Interviewer: What surface does this binder cover on the ribosomal silencing factor RsfS, from unclassified Acidobacteriota?

The target sequence is: MAKTEKRRTATGKQPAGSAQKRLTGDIAKAVRAALDKKAGEVVVLDLRHTPAFTDFFLLCSGQNARQVHAIADAVEETLKTAKLRPAHIEGYDRAEWILMDYFTFIVHIFTPQTRAFYSLERLWGDAERIDVSDDPKADAGGAVRP

The starting minibinder, 73 residues long, is: MNKTFEEVVEMVYGTRSILELLRIEKEYRDQAHAAGDIGKLPELGRLMMDAVEHGDFDINPPQLYLLKRAVNQ

Co-folded model of the target and the binder:
Amino acid sequence: MAKTEKRRTATGKQPAGSAQKRLTGDIAKAVRAALDKKAGEVVVLDLRHTPAFTDFFLLCSGQNARQVHAIADAVEETLKTAKLRPAHIEGYDRAEWILMDYFTFIVHIFTPQTRAFYSLERLWGDAERIDVSDDPKADAGGAVRP
Amino acid sequence: MNKTFEEVVEMVYGTRSILELLRIEKEYRDQAHAAGDIGKLPELGRLMMDAVEHGDFDINPPQLYLLKRAVNQ
């Protein structure tokens, strides 16, 4: 029982700790910024085995344009502190879908409606998926799950 | 095995999949750079954008951005 969380999803998680590899570096900062703004369905897709020109997608959802803006702003501010500027931001004004291109990863912030409509995840069905929403690891004292 | 530019163009017109367009572009770009012959890359990019604009592709804004980024490398 004390270990129920780590066994919660033997189906969804490999017992090997590396399957839950710590997100590190700049994409991990972007994930944290999105979670701090209560982004839903936060997913990282590993695209390194696909023909995409980037290494990762960060996908997440805000419930409306206001929250989508807040998520985008938090990501941009957090990465700016790490001295990262995006190559491009698209869709910011309407905030129905905002793309933020950080070279080695691209952040996509959707409303639930645009996320379902665009179905970007379906296109990349072969990519390894790291679901980070709603289940932050309980390793608050240090590295997330070594 | 390298493909000729004409073979690559046939592949572009033979698909309606944005993922396949991305694959075709990446493979030809890698081939062109390895051969030191990148002169057809801008034309391939224009052909792909034209195919998407005038063809029967079901493309959405996130996918269009990815193609634009690939061809404008």

Designer: It covers several strands, a short helix and neighbouring loops, where aromatic and aliphatic side chains mix with acidic ones. All the structures and outcomes here are computed predictions, and real binding may differ.

Interviewer: How does binding shift, if at all, with the binder swap Glu25→Gln?

Designer: It is predicted to shift upward. In helix 2, Glu25 only grazes the target's Phe53, whereas glutamine rests against it, and binder Arg69 gains contact with target Ile106. A neutral amide may suit an aromatic neighbour better than a negative charge does. This mutant becomes the baseline, the design that further swaps build on.

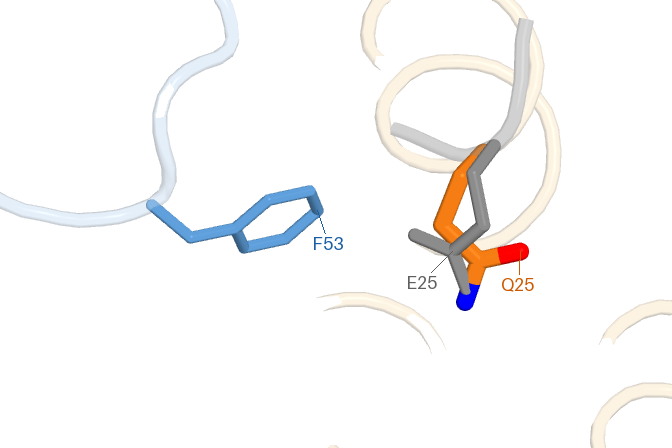
Glu25→Gln beside target Phe53, with the old side chain gray, the new one orange and the target's residues blue. In every panel, a dashed line is a polar contact in that particular model; the discussion ignores those that don't recur across predictions.

Interviewer: Characterise the binding outcome of Tyr13→Lys.

Designer: Essentially unchanged binding, in the prediction. This position lies in helix 1, where neither tyrosine nor lysine makes a lasting contact with the target. The baseline keeps tyrosine.

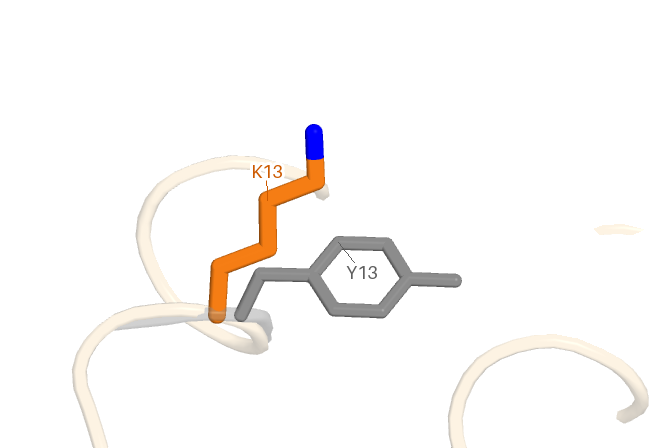
Tyr13→Lys, with no target residue near enough to draw.

Interviewer: Your verdict on Leu22→Trp: a help, a hindrance, or neither?

Designer: A major hindrance to predicted binding. Leu22, in helix 2, lies against the target's Pro51 and Trp124. Tryptophan keeps Trp124 but trades Pro51 for Phe53 and Leu123, while binder Arg69 loses target Ile106. The large ring may be too bulky to seat properly here. Leucine stays.

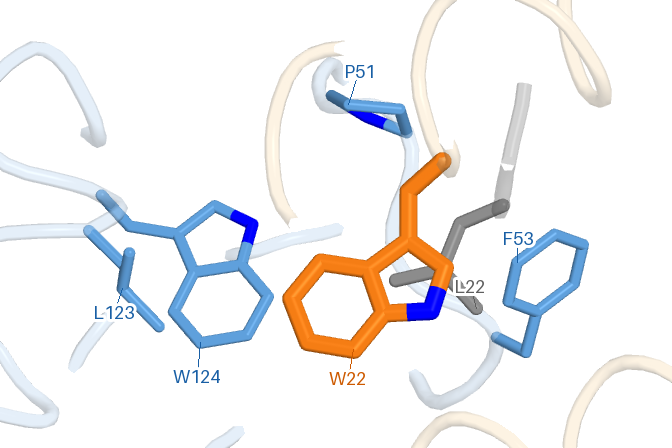
Leu22→Trp among target Pro51, Phe53, Leu123 and Trp124.

Interviewer: Does Ile18→Trp improve recognition of the target?

Designer: No, modelled recognition worsens sharply. This helix 2 position switches from the target's Leu123 to Trp124, and binder Leu19 loses Leu123 as well. The extra bulk plausibly disturbs the way these aliphatic side chains fit together, so the swap is dropped.

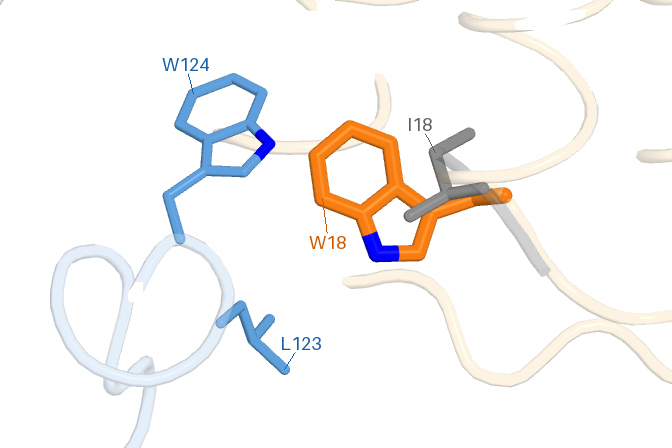
Ile18→Trp with target Leu123 and Trp124.

Interviewer: With Leu66→Ile, does the binder hold on any differently?

Designer: Not really; the expected hold is much the same. Either isomer reaches from helix 4 to the target's Phe57 and Trp124. Binder Leu19 loses target Leu123 and binder Arg69 loses target Ile106, at no evident cost, so those losses alone are unlikely to explain the tryptophan mutants. Leu66 remains.

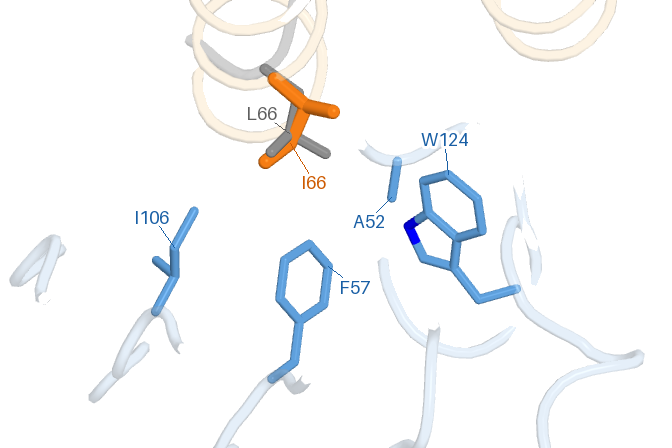
Leu66→Ile among target Ala52, Phe57, Ile106 and Trp124.

Interviewer: Which way, if any, does binding shift with Pro61→Trp?

Designer: Strongly upward, by prediction. Pro61, at the start of helix 4, sits against the target's Trp97 and Tyr118. Tryptophan meets target Glu90 instead, and the binder settles into a different pose. Its Arg23 gains target Leu123, and its Lys26 gains Leu123 and Trp124. Meanwhile binder Ile18 and Leu19 leave target Leu123, and Leu19 also leaves Trp124. The benefit may come from this rearrangement more than from the ring itself. This mutant is the new baseline.

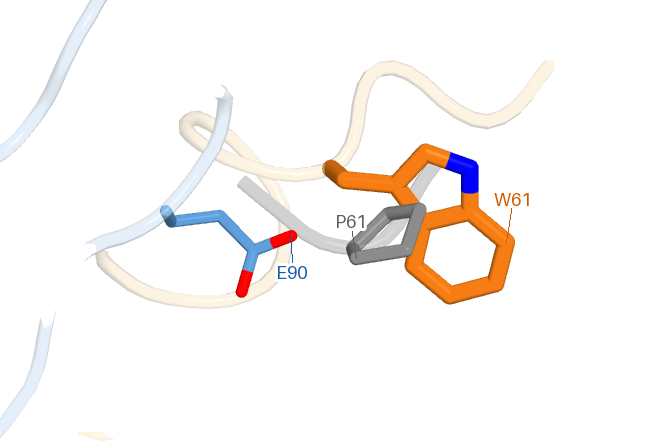
Pro61→Trp beside target Glu90, with the old binder laid onto the new pose.

Interviewer: How would you characterise Tyr13→Lys on this baseline?

Designer: Computed binding is again about the same. Even in the new pose, neither side chain steadily engages the target from helix 1, and tyrosine is retained.

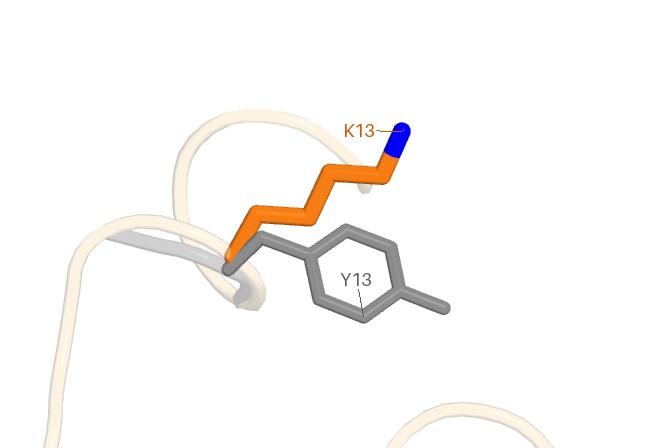
Tyr13→Lys, with no target residue within drawing distance.

Interviewer: Is Arg69→Val a help, a hindrance, or neither?

Designer: A predicted hindrance. From helix 4, Arg69 forms a salt bridge with the target's Asp101, hydrogen-bonds to the backbone of Phe53 and Phe103, and leans on Phe53. Valine keeps only the nonpolar contact with Phe53. Short and uncharged, it cannot replace those polar links, which probably explains the decline. Arginine stays.

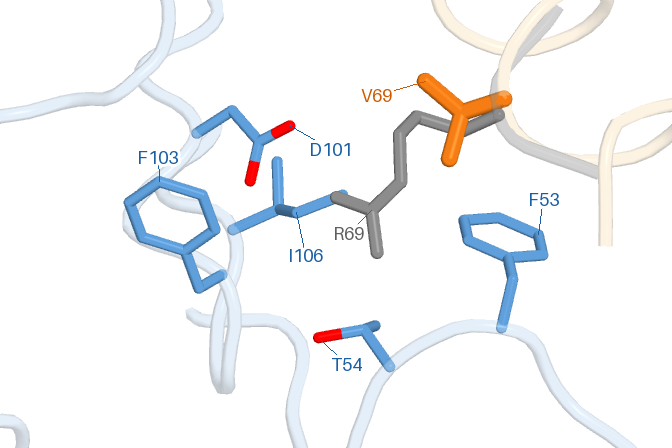
Arg69→Val among target Phe53, Thr54, Asp101, Phe103 and Ile106.

Interviewer: Does Arg23→Lys confer improved recognition?

Designer: No, modelled recognition is unaffected. Both side chains are long and positive, and both reach from helix 2 to the target's Leu123, so they seem to do the same job. The baseline stands.

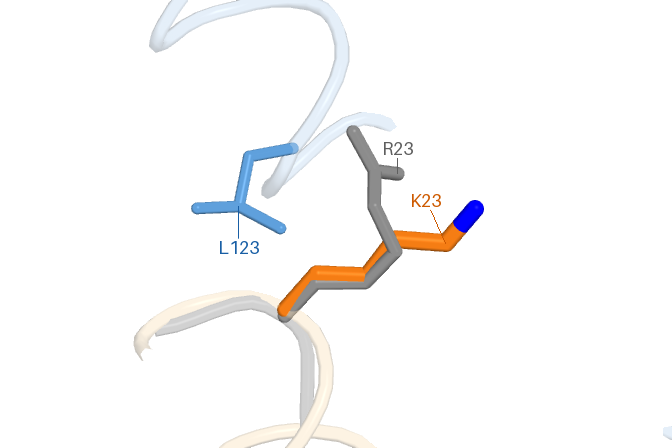
Arg23→Lys beside target Leu123.

Interviewer: Does the His33→Trp mutant hold the target any differently?

Designer: Not really, as computed. Histidine in helix 2 already touches the target's Pro51, and the larger ring does likewise without finding another partner. Histidine is kept.

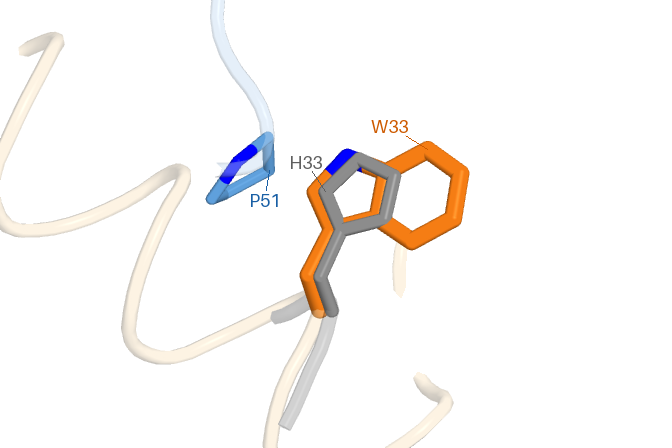
His33→Trp next to target Pro51.

Interviewer: Can you tell me whether Gln63→Leu shifts binding?

Designer: Predicted binding shifts upward. In helix 4, both glutamine and leucine lie against the target's Trp97 and Tyr118, and in the mutant, binder Leu19 also reaches Tyr118. Leucine likely suits these rings better because it has no polar amide to pull out of water. This swap joins the baseline.

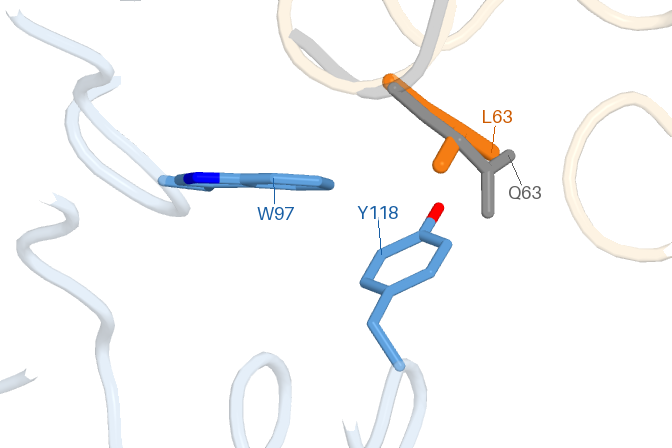
Gln63→Leu with target Trp97 and Tyr118.

Interviewer: Characterise the outcome of Pro62→Lys.

Designer: No appreciable change in expected binding. Pro62, early in helix 4, touches the target's Glu90, Gly91, Trp97 and Leu99, and lysine keeps all but Gly91. Binder Asp30 gains target Pro51, while binder Leu19 loses target Tyr118 and binder Asn60 loses target Trp97 and Tyr118. The contacts don't explain why those losses cost so little. Proline stays.

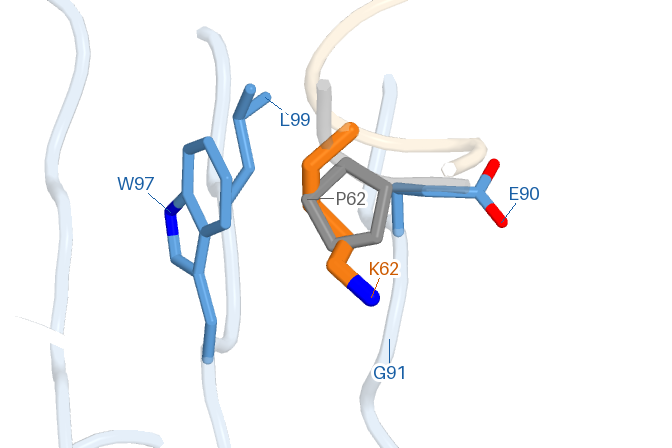
Pro62→Lys among target Glu90, Gly91, Trp97 and Leu99.

Interviewer: And your verdict on Pro62→Ile: help, hindrance, or neither?

Designer: Neither, the prediction says. Isoleucine keeps the same target partners as lysine, and the binder's Leu19 and Asn60 lose the same contacts. Apparently quite different side chains can cover this patch. The baseline is unaltered.

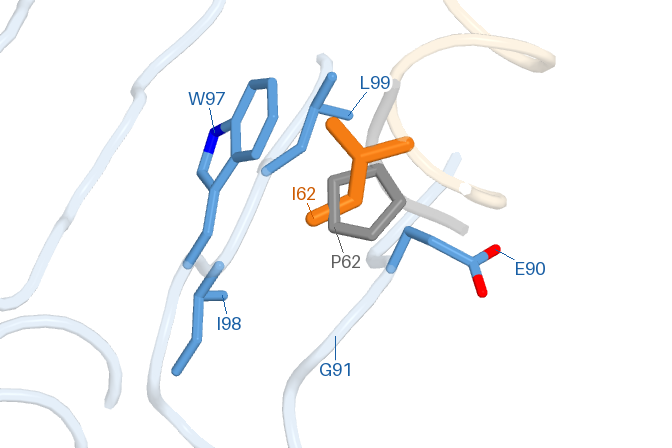
Pro62→Ile among target Glu90, Gly91, Trp97, Ile98 and Leu99.

Interviewer: Does Trp61→Tyr improve recognition?

Designer: No, computed recognition stays level. The smaller aromatic ring still rests on the target's Glu90, suggesting that tryptophan's full size is unnecessary. Trp61 remains in the baseline.

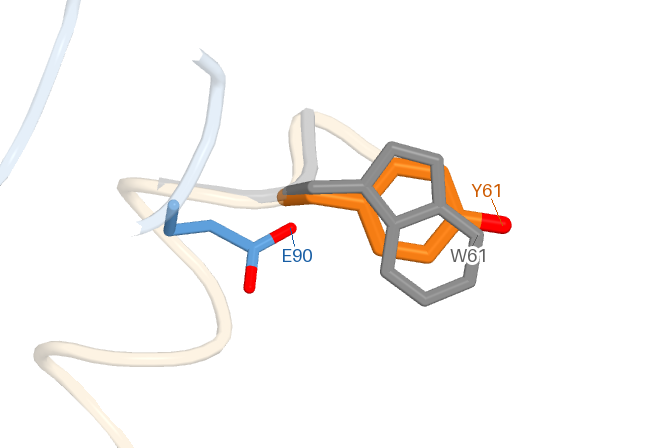
Trp61→Tyr beside target Glu90.

Interviewer: If we swap in Trp61→Arg, is the hold any different?

Designer: Not really; the modelled hold is as before. Arginine keeps the contact with target Glu90 and adds a salt bridge to it, whose benefit may be offset by the cost of shedding water. With tryptophan, tyrosine and arginine faring alike, the earlier gain may reflect replacing proline with a larger residue. This swap is not carried forward.

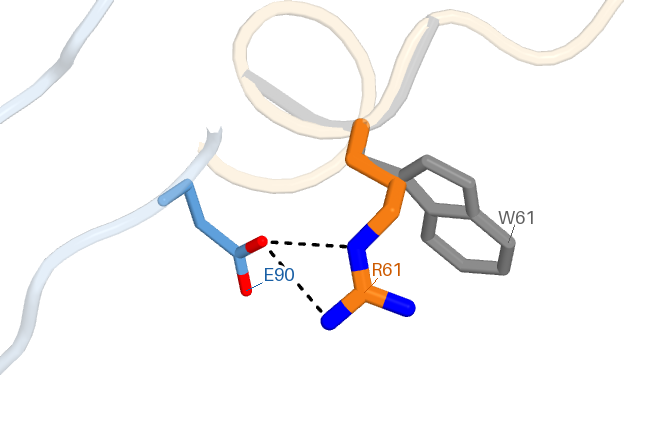
Trp61→Arg next to target Glu90.

Interviewer: How does binding shift, if at all, with Leu22→Met?

Designer: It isn't predicted to shift. In this pose Leu22 touches the target's Leu123 and Trp124, and methionine retains only Trp124. A flexible, nonpolar chain of similar size seems acceptable, unlike tryptophan in the earlier pose. Leucine stays.

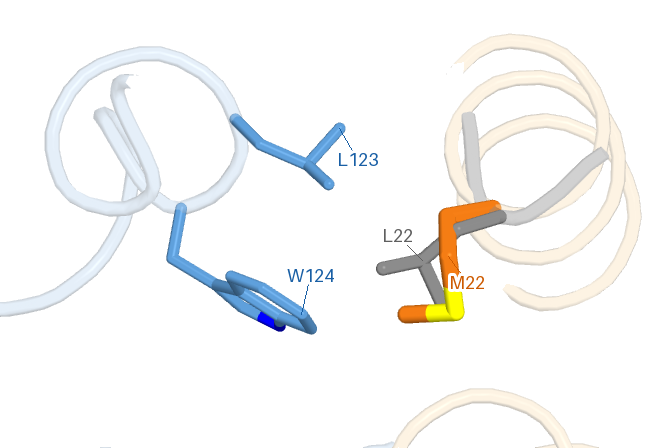
Leu22→Met with target Leu123 and Trp124.

Interviewer: Which design comes out best overall?

Designer: The one combining Glu25→Gln, Pro61→Trp and Gln63→Leu. It is predicted to bind far better than the start, and its interface is modelled with confidence.

Its sequence is: MNKTFEEVVEMVYGTRSILELLRIQKEYRDQAHAAGDIGKLPELGRLMMDAVEHGDFDINWPLLYLLKRAVNQ

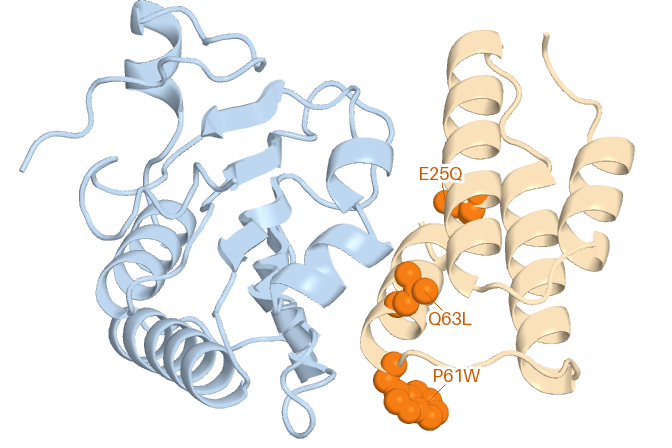
The whole final complex, with the target pale blue, the binder pale orange and the side chains that differ from the start as orange spheres.

Interviewer: What does this target want from a binder?

Designer: The predictions favor nonpolar side chains on helix 4, flanked by polar anchors. Binder Leu63 covers target Trp97 and Tyr118, while binder Leu66 nestles among target Phe53, Trp97, Leu99, His108 and Leu120. The target's Asp101 takes a hydrogen bond from binder Tyr65 and a salt bridge from binder Arg69. Near target Glu90, they favor a large residue at binder position 61, whether tryptophan, tyrosine or arginine, and they accept proline, lysine or isoleucine at 62.

On helix 2, the binder's Leu22, Arg23 and Lys26 cover the target's Leu123 and Trp124 patch, with Lys26 also pairing with target Asp126. A medium nonpolar chain suits binder position 22, and either arginine or lysine suits 23. Glutamine is favored over glutamate at 25 in the starting pose, though it is not among the final contacts.

The predictions argue against tryptophan at binder positions 18 and 22, at least in the starting pose, against keeping proline at 61, and against trading Arg69's reach and charge for valine.